The target was a DUF1318 domain-containing protein from Verrucomicrobiota.

Target sequence: MKKTSWTLIFAIASVAIGLVPQNAMAQNDEASIKQRMLARIASVDTLKLSGSVGENNKGFLEQRAMLNPAQTKTMNDENGDRKALYTILANRLGLSVAVVGQGRAESIREKSAPGVWAQQPSGQWSKT

Starting antibody Fv, numbered sequentially along each chain: VH: EVQLVQSGAEVKKPGSSVKVSCKASGGSFRNSIISWVRQAPGQGLEWMGVIVPRFGSTDYAQKFQGRVTITADESTSTAYMELSSLRSEDTAVYYCARRLVFTERPTPAYWGQGTLVTVSS VL: NFMLTQPHSVSESPGKTVTISCTRSSGSIGISFVQWYQQRPGSAPTTVIYRNNQRPSGVPDRFSGSIDSSSNSASLTISGLKTEDEADYYCQSSDVSTSSDVFGGGTKLTVL

Predicted starting complex, target first:
Amino acid sequence: MKKTSWTLIFAIASVAIGLVPQNAMAQNDEASIKQRMLARIASVDTLKLSGSVGENNKGFLEQRAMLNPAQTKTMNDENGDRKALYTILANRLGLSVAVVGQGRAESIREKSAPGVWAQQPSGQWSKT
Amino acid sequence: EVQLVQSGAEVKKPGSSVKVSCKASGGSFRNSIISWVRQAPGQGLEWMGVIVPRFGSTDYAQKFQGRVTITADESTSTAYMELSSLRSEDTAVYYCARRLVFTERPTPAYWGQGTLVTVSS
Amino acid sequence: NFMLTQPHSVSESPGKTVTISCTRSSGSIGISFVQWYQQRPGSAPTTVIYRNNQRPSGVPDRFSGSIDSSSNSASLTISGLKTEDEADYYCQSSDVSTSSDVFGGGTKLTVL
């Protein structure tokens, strides 16, 4: 069986044309989203290894224990960027956002370090 | 070769259900997107819903939500569409269409031959 | 959801070129891929264009697809028309947020 590769990434976006007012353009383009996600890896990993959040079967972080405001912001910022990225990928691949998220969840379950809460396709939670 | 073979024509009474099968060959069934599309006599194509066998996930057109159930059996490489509470306006040819997407080269959609379902008293 | 609008019918003589339009009602035509299906009378649809402008194996190169952002439409162009091209043609795109496929109403091509 061929494993799905989610490294299908990066068409450099051709800019939608017209003058873009000042510096308001493209703040949610694919490259910017990925840079924020890369910068956030350590914070997200800390939350996952503590058990405070887990990886649900839709490809998002899900709260599993009490979070302080900074931890909540970290989770919400990550989920916002994930949704934006999944939307870009869904349009490019001819898939739905839900299917892209499910594919990401599958990859995360396969590749997570031990001790991370992950939700199975059935809906049951287990540690990796 | 990618190929889809559907079950034979059916005649149904109002209020009953119909289950149409779509057996796929060629390529990985698990890496398919399988859509169901119907066409009433003299009318255009109408999307009903979709299944992704890899994840078992489905989505349905709002018009059919609550009446349609799409399933897949990986062991037989077969998708199913069941439409319940049939009415005369459900008389149509029902098609399955398949494309492969979790591969290096996504394919075009390949269509089954169609299944005529006639709903009459 | 959005709608895809096609002309009801088009006609043209053998050897000539026809273009069938597919106009999207809301959101950009370029946001999702457009497919084109051919359906001859009594037959299942077959794909003639996918991913805006790609031809499946076995589809003649006289079939081509394009996208135009200024008119928010897709086009199927058939050059060197043959009588065997007489069929109904449907465009299709996807609404990825609702996981739904949207079909145009279809265009009957007559080759006279």

All structures and binding effects described here were predicted, and none was measured.

## Step 1: Light 31

Light Ile31, which rested against target Asn91, was changed to Tyr. Computed binding went down sharply, and the starting design remained the template. The variant could not be placed reliably on the target, possibly because the ring was too bulky for this site.

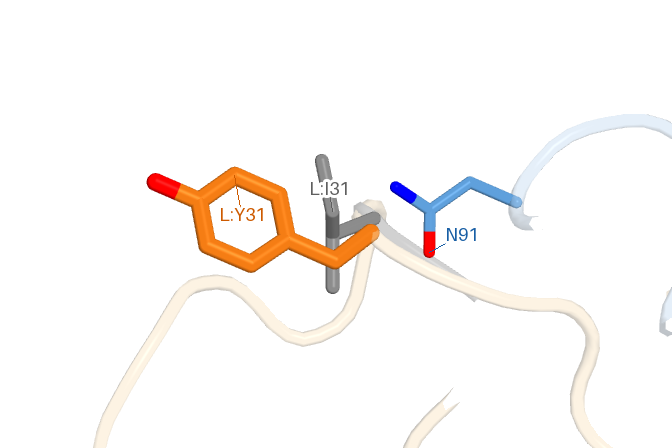
Light Ile31 to Tyr near target Asn91, overlaid on the template's pose, with the old side chain gray, the new one orange and target residues blue. The close-ups each come from a single predicted structure, whose polar contacts are dashed; some don't hold up in repeat predictions, and the text doesn't count them.

## Step 2: Heavy 31 and 99

Heavy Asn31 to Tyr was paired with heavy Arg99 to Gln. The asparagine had grazed target Thr4, and the arginine had hydrogen-bonded to the backbone of target Gly94. The pair came out far behind in the prediction, with no dependable binding geometry. Glutamine may have been too short to reach that backbone, but either change could have been responsible.

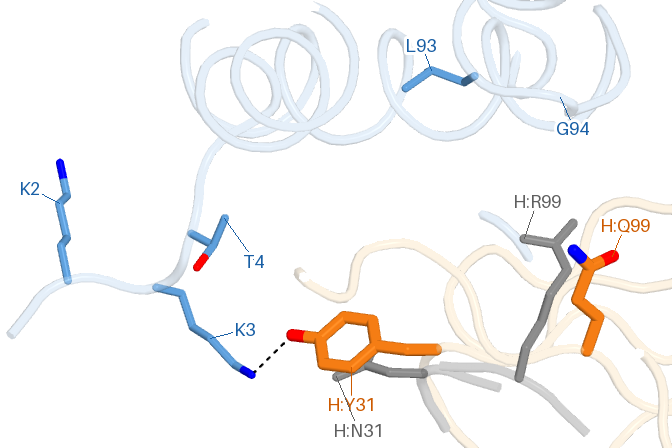
Heavy Asn31 to Tyr and Arg99 to Gln, with target Thr4, Leu93 and Gly94.

## Step 3: Heavy 103

Heavy Thr103, in CDR-H3, had no lasting target contact and was changed to Arg. This was predicted to stabilize the complex, and the variant became the template. The arginine found no steady partner either, but the pose shifted: heavy Ile33 and Val52 met target Trp6, and heavy Arg54 packed against target Glu106. The benefit therefore appeared indirect.

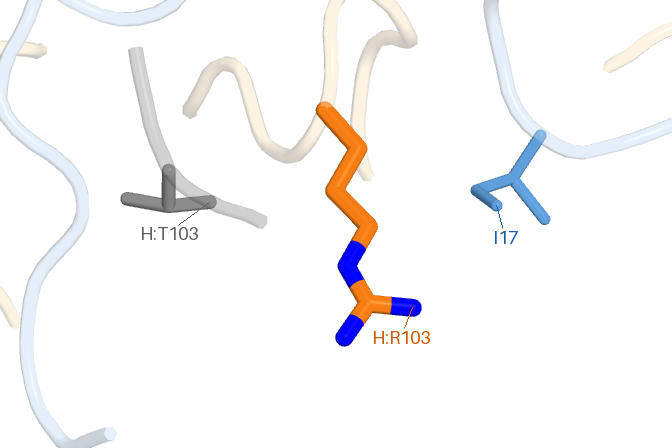
Heavy Thr103 to Arg near target Ile17, with the earlier binder overlaid on the new pose.

## Step 4: Heavy 103

Heavy Arg103, still without a steady partner, was changed to Ser. Computed binding fell steeply, so the arginine stayed. Serine only brushed target Ile9, while heavy Ile33 lost target Trp6 and heavy Val101 lost target Leu93. The lost packing may have outweighed the relief of a repulsion between heavy Glu104 and target Glu30.

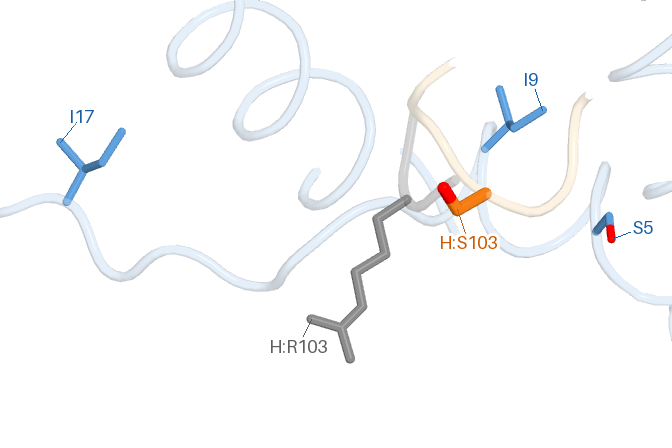
Heavy Arg103 to Ser, with target Ser5, Ile9 and Ile17.

## Step 5: Light 30 and 54

Light Gly30 to Asp and light Gln54 to Lys altered two positions without persistent target contacts. The variant came out ahead in the prediction, and both changes were carried forward. Neither new residue engaged the target. In a shifted pose, however, heavy Arg103 formed salt bridges with target Glu106 and Glu110, and heavy Phe102 reached target Val99, perhaps compensating for lost packing around target Trp6. The two changes could not be credited separately.

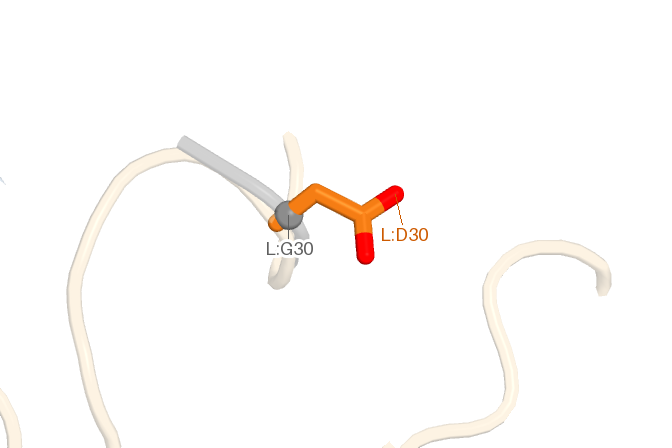
Light Gly30 to Asp, with no target residue near enough to draw.

## Step 6: Heavy 54 and 103

Heavy Arg54 and Arg103 were each changed to His. Both had formed salt bridges with target Glu106, and the latter also with target Glu110. Computed binding was essentially unchanged, and the template was kept. Heavy His103 made no steady contact, but in the adjusted pose heavy His54 lay against target Trp6 and hydrogen-bonded to target Glu106. A hydrogen-bond donor could apparently stand in for the charge in this setting.

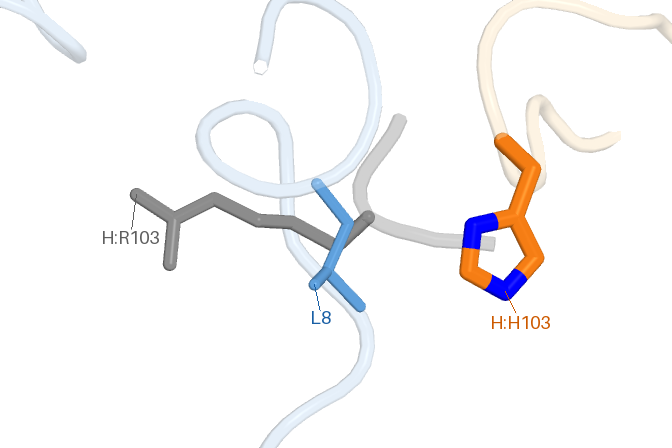
Heavy Arg103 to His near target Leu8, with the earlier binder overlaid on the new pose.

## Step 7: Heavy 99

Heavy Arg99, by now hydrogen-bonded to the backbone of target Leu93 and Gly94, was changed to Ser. The change was predicted to destabilize the complex greatly and was dropped. Serine made no lasting contact, and as the pose moved, heavy Arg103 lost its salt bridges and heavy Arg105 approached the like-charged target Arg92. The long arginine at heavy 99 had probably anchored the loop by reaching backbone carbonyls.

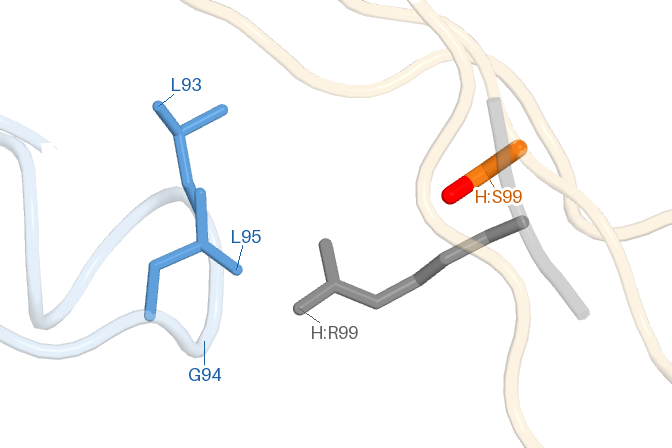
Heavy Arg99 to Ser, with target Leu93, Gly94 and Leu95.

## Step 8: Heavy 103 and light 96

Heavy Arg103 to His was combined with light Val96 to Trp. The arginine had paired with target Glu106 and Glu110, and the valine had sat against target Ala90 and Asn91. The variant fell far behind the template in the prediction, and no reliable pose emerged. Since this histidine had been tolerated in step 6, crowding by tryptophan seemed the likelier cause, though it was not tested alone.

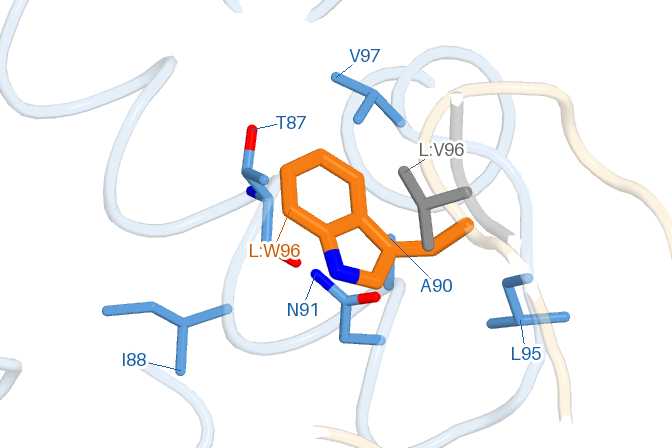
Light Val96 to Trp, overlaid on the template's pose, with target Thr87, Ala90 and Asn91.

## Step 9: Heavy 59 and 103

Heavy Asp59 to Tyr and heavy Arg103 to Ala replaced, respectively, a marginal neighbor of target Ser96 and the partner of target Glu106 and Glu110. Computed binding dropped markedly, and neither was kept. The tyrosine met target Ala98 and hydrogen-bonded to target Gln102, while the alanine only grazed target Thr4. The gains in the shifted pose apparently could not offset losing the salt bridges, packing on target Leu95 and backbone bonds to target Asn91 and Leu93.

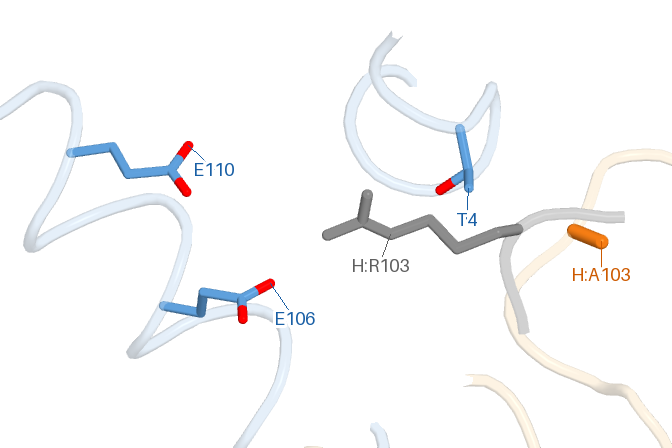
Heavy Arg103 to Ala, with target Thr4, Glu106 and Glu110.

## Step 10: Heavy 101 and 103

Heavy Val101, in faint contact with target Leu93 and Leu95, was changed to Tyr, and heavy Arg103, paired with the two target glutamates, to Met. The prediction put the variant far behind, leaving the template in place. Its pose was uncertain, and added bulk and lost charge were both plausible causes.

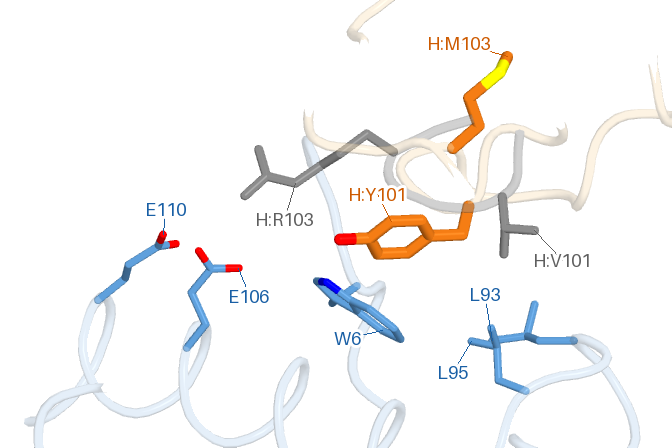
Heavy Val101 to Tyr and Arg103 to Met, with target Leu93, Leu95, Glu106 and Glu110.

## Step 11: Light 94

Light Ser94, in CDR-L3, scarcely reached target Gly94 and was changed to Tyr. Computed binding went up greatly, and this became the template. The tyrosine packed against target Ala90, Gly94 and Leu95 and hydrogen-bonded to the backbone of target Leu95 and Ser96. Glycine leaves a loop's backbone accessible, which probably suited a flat ring with a hydroxyl tip. The gain came despite a shift that broke both salt bridges of heavy Arg103.

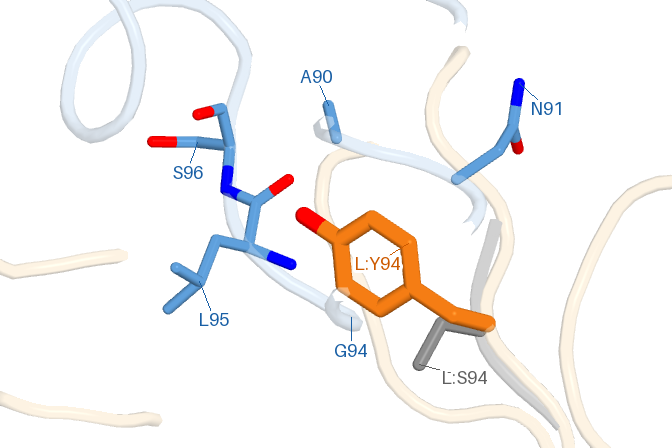
Light Ser94 to Tyr near target Ala90, Gly94, Leu95 and Ser96, with the earlier binder overlaid on the new pose.

## Step 12: Heavy 33 and light 94

Heavy Ile33 to Ala accompanied light Tyr94 to Ser. The isoleucine had leaned on target Leu95, and the tyrosine had covered target Ala90 and the Gly94 to Ser96 loop. A large destabilization was predicted, and the template stood. Both smaller residues made only glancing contacts. Given step 11, losing the tyrosine probably explained much of this, while the alanine's share remained unknown.

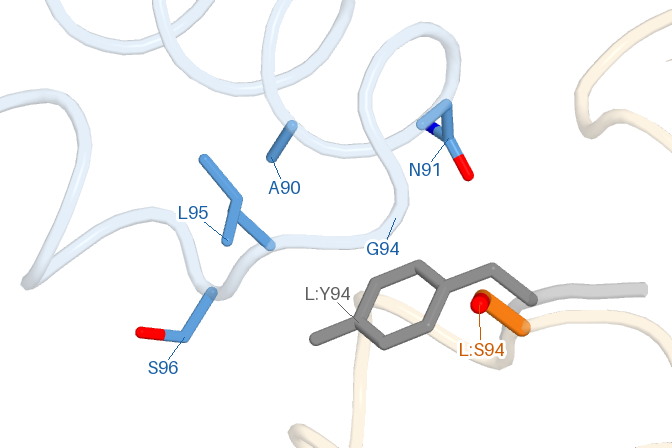
Light Tyr94 to Ser, with target Ala90, Asn91, Gly94, Leu95 and Ser96.

## Step 13: Light 33

Light Phe33, lying against target Arg92, was changed to Tyr. The variant came out about level in the prediction and was not adopted. The ring kept the same contact, suggesting that the hydroxyl added little.

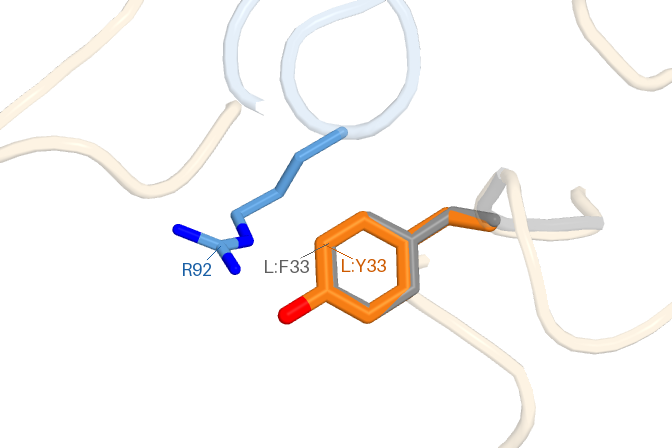
Light Phe33 to Tyr, with target Arg92.

## Step 14: Heavy 54

Heavy Arg54, which packed against target Trp6 and formed a salt bridge with target Glu106, was changed to Tyr. Computed binding went far down, and the change was discarded. No trustworthy pose was available, but the rigid, uncharged ring may have been unable to engage the glutamate as arginine or the smaller histidine had.

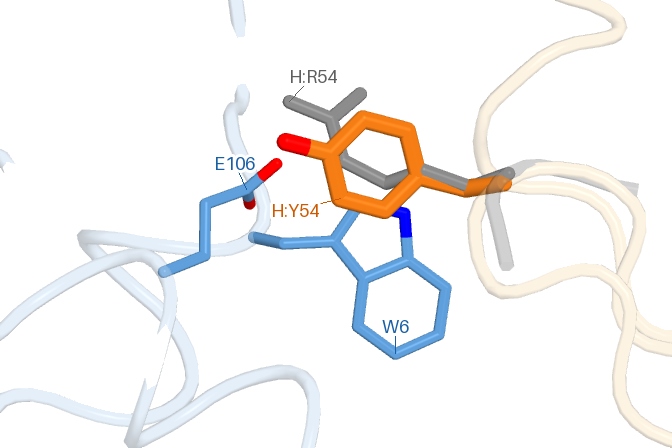
Heavy Arg54 to Tyr, overlaid on the template's pose, with target Trp6 and Glu106.

## Step 15: Heavy 54

Heavy Arg54 to Leu replaced the same partner of target Trp6 and Glu106. It was predicted to destabilize the complex severely, so arginine was retained. Leucine hardly reached the glutamate and could offer it neither charge nor a hydrogen bond, consistent with a need for a polar partner here.

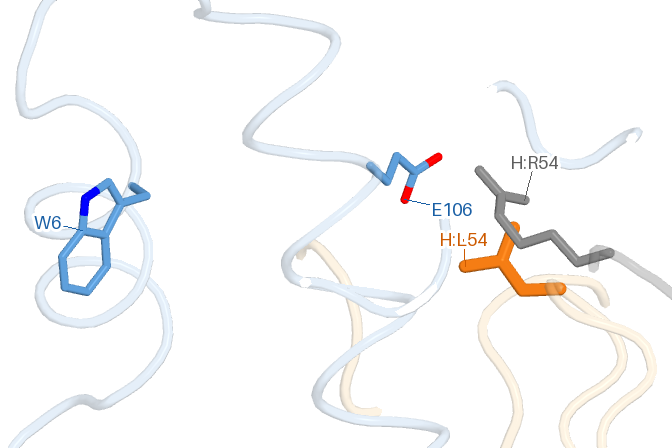
Heavy Arg54 to Leu, with target Trp6 and Glu106.

## Step 16: Heavy 106

Heavy Pro106, at the fringe of target Arg92 and Leu93, was changed to Val. Computed binding held steady, and the proline was kept. Valine packed against target Leu93, but the contacts did not explain why this brought no gain.

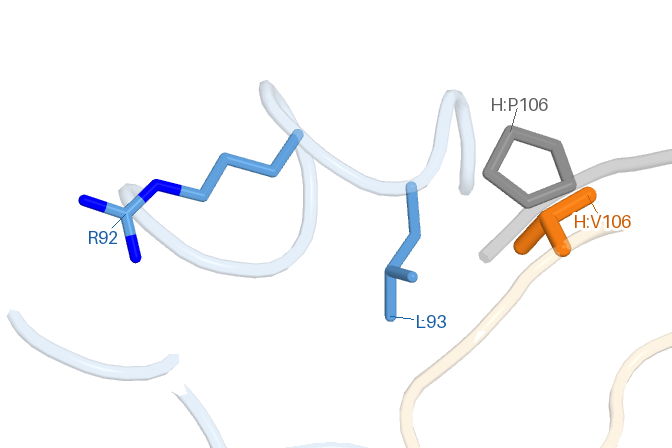
Heavy Pro106 to Val, with target Arg92 and Leu93.

## Step 17: Heavy 99 and 102

Heavy Arg99 to Thr was made with heavy Phe102 to Tyr. The arginine had held the backbone of target Leu93 and Gly94, whereas the phenylalanine no longer had a steady contact. The pair came out behind in the prediction and was set aside. Neither new residue engaged the target, light Ser32 lost its backbone bond to target Asn91, and heavy Arg105 neared target Arg92. The resemblance to step 7 pointed to the missing arginine as the likely cause.

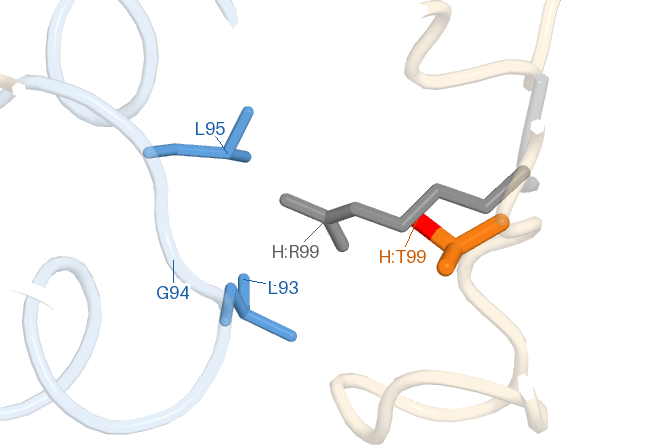
Heavy Arg99 to Thr, with target Leu93, Gly94 and Leu95.

## Resulting design

The best design arose in step 11 and came out far ahead of the start in the prediction. It carried heavy Thr103 to Arg and light Gly30 to Asp, Gln54 to Lys and Ser94 to Tyr.

Final sequence: VH: EVQLVQSGAEVKKPGSSVKVSCKASGGSFRNSIISWVRQAPGQGLEWMGVIVPRFGSTDYAQKFQGRVTITADESTSTAYMELSSLRSEDTAVYYCARRLVFRERPTPAYWGQGTLVTVSS VL: NFMLTQPHSVSESPGKTVTISCTRSSGSIDISFVQWYQQRPGSAPTTVIYRNNKRPSGVPDRFSGSIDSSSNSASLTISGLKTEDEADYYCQSYDVSTSSDVFGGGTKLTVL

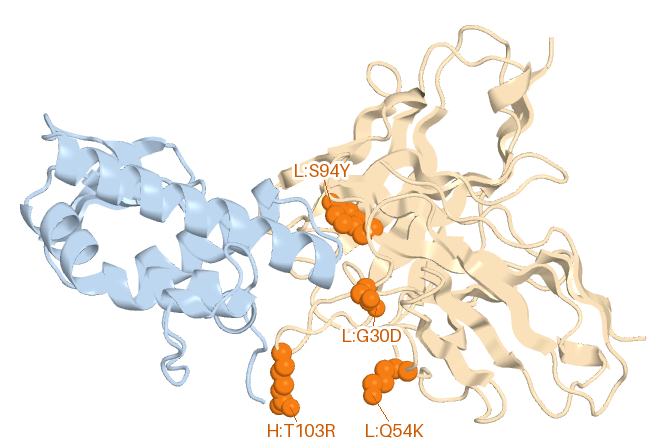
The final complex, with the target pale blue, the binder pale orange and side chains differing from the start as orange spheres.

The predictions favored a binder that gripped the target backbone from Leu93 to Ser96, using a hydrogen-bonding aromatic at light 94 and a long donor, arginine, at heavy 99. Heavy 54 needed a polar partner for target Glu106: arginine or, in one paired change, histidine. Arginine was preferred at heavy 103, although its salt bridges did not persist. Around these positions, heavy Ile33, Val52, Phe55 and Val101 covered target Trp6, Leu93, Leu95 and Val99, light Ile31, Ser32 and Val96 surrounded target Asn91, and either Phe or Tyr at light 33 suited target Arg92.

The predictions argued against shortening heavy 99, placing Leu or Tyr at heavy 54 or Ser at heavy 103, and introducing a large ring at light 31 or, less certainly, at light 96 or heavy 101.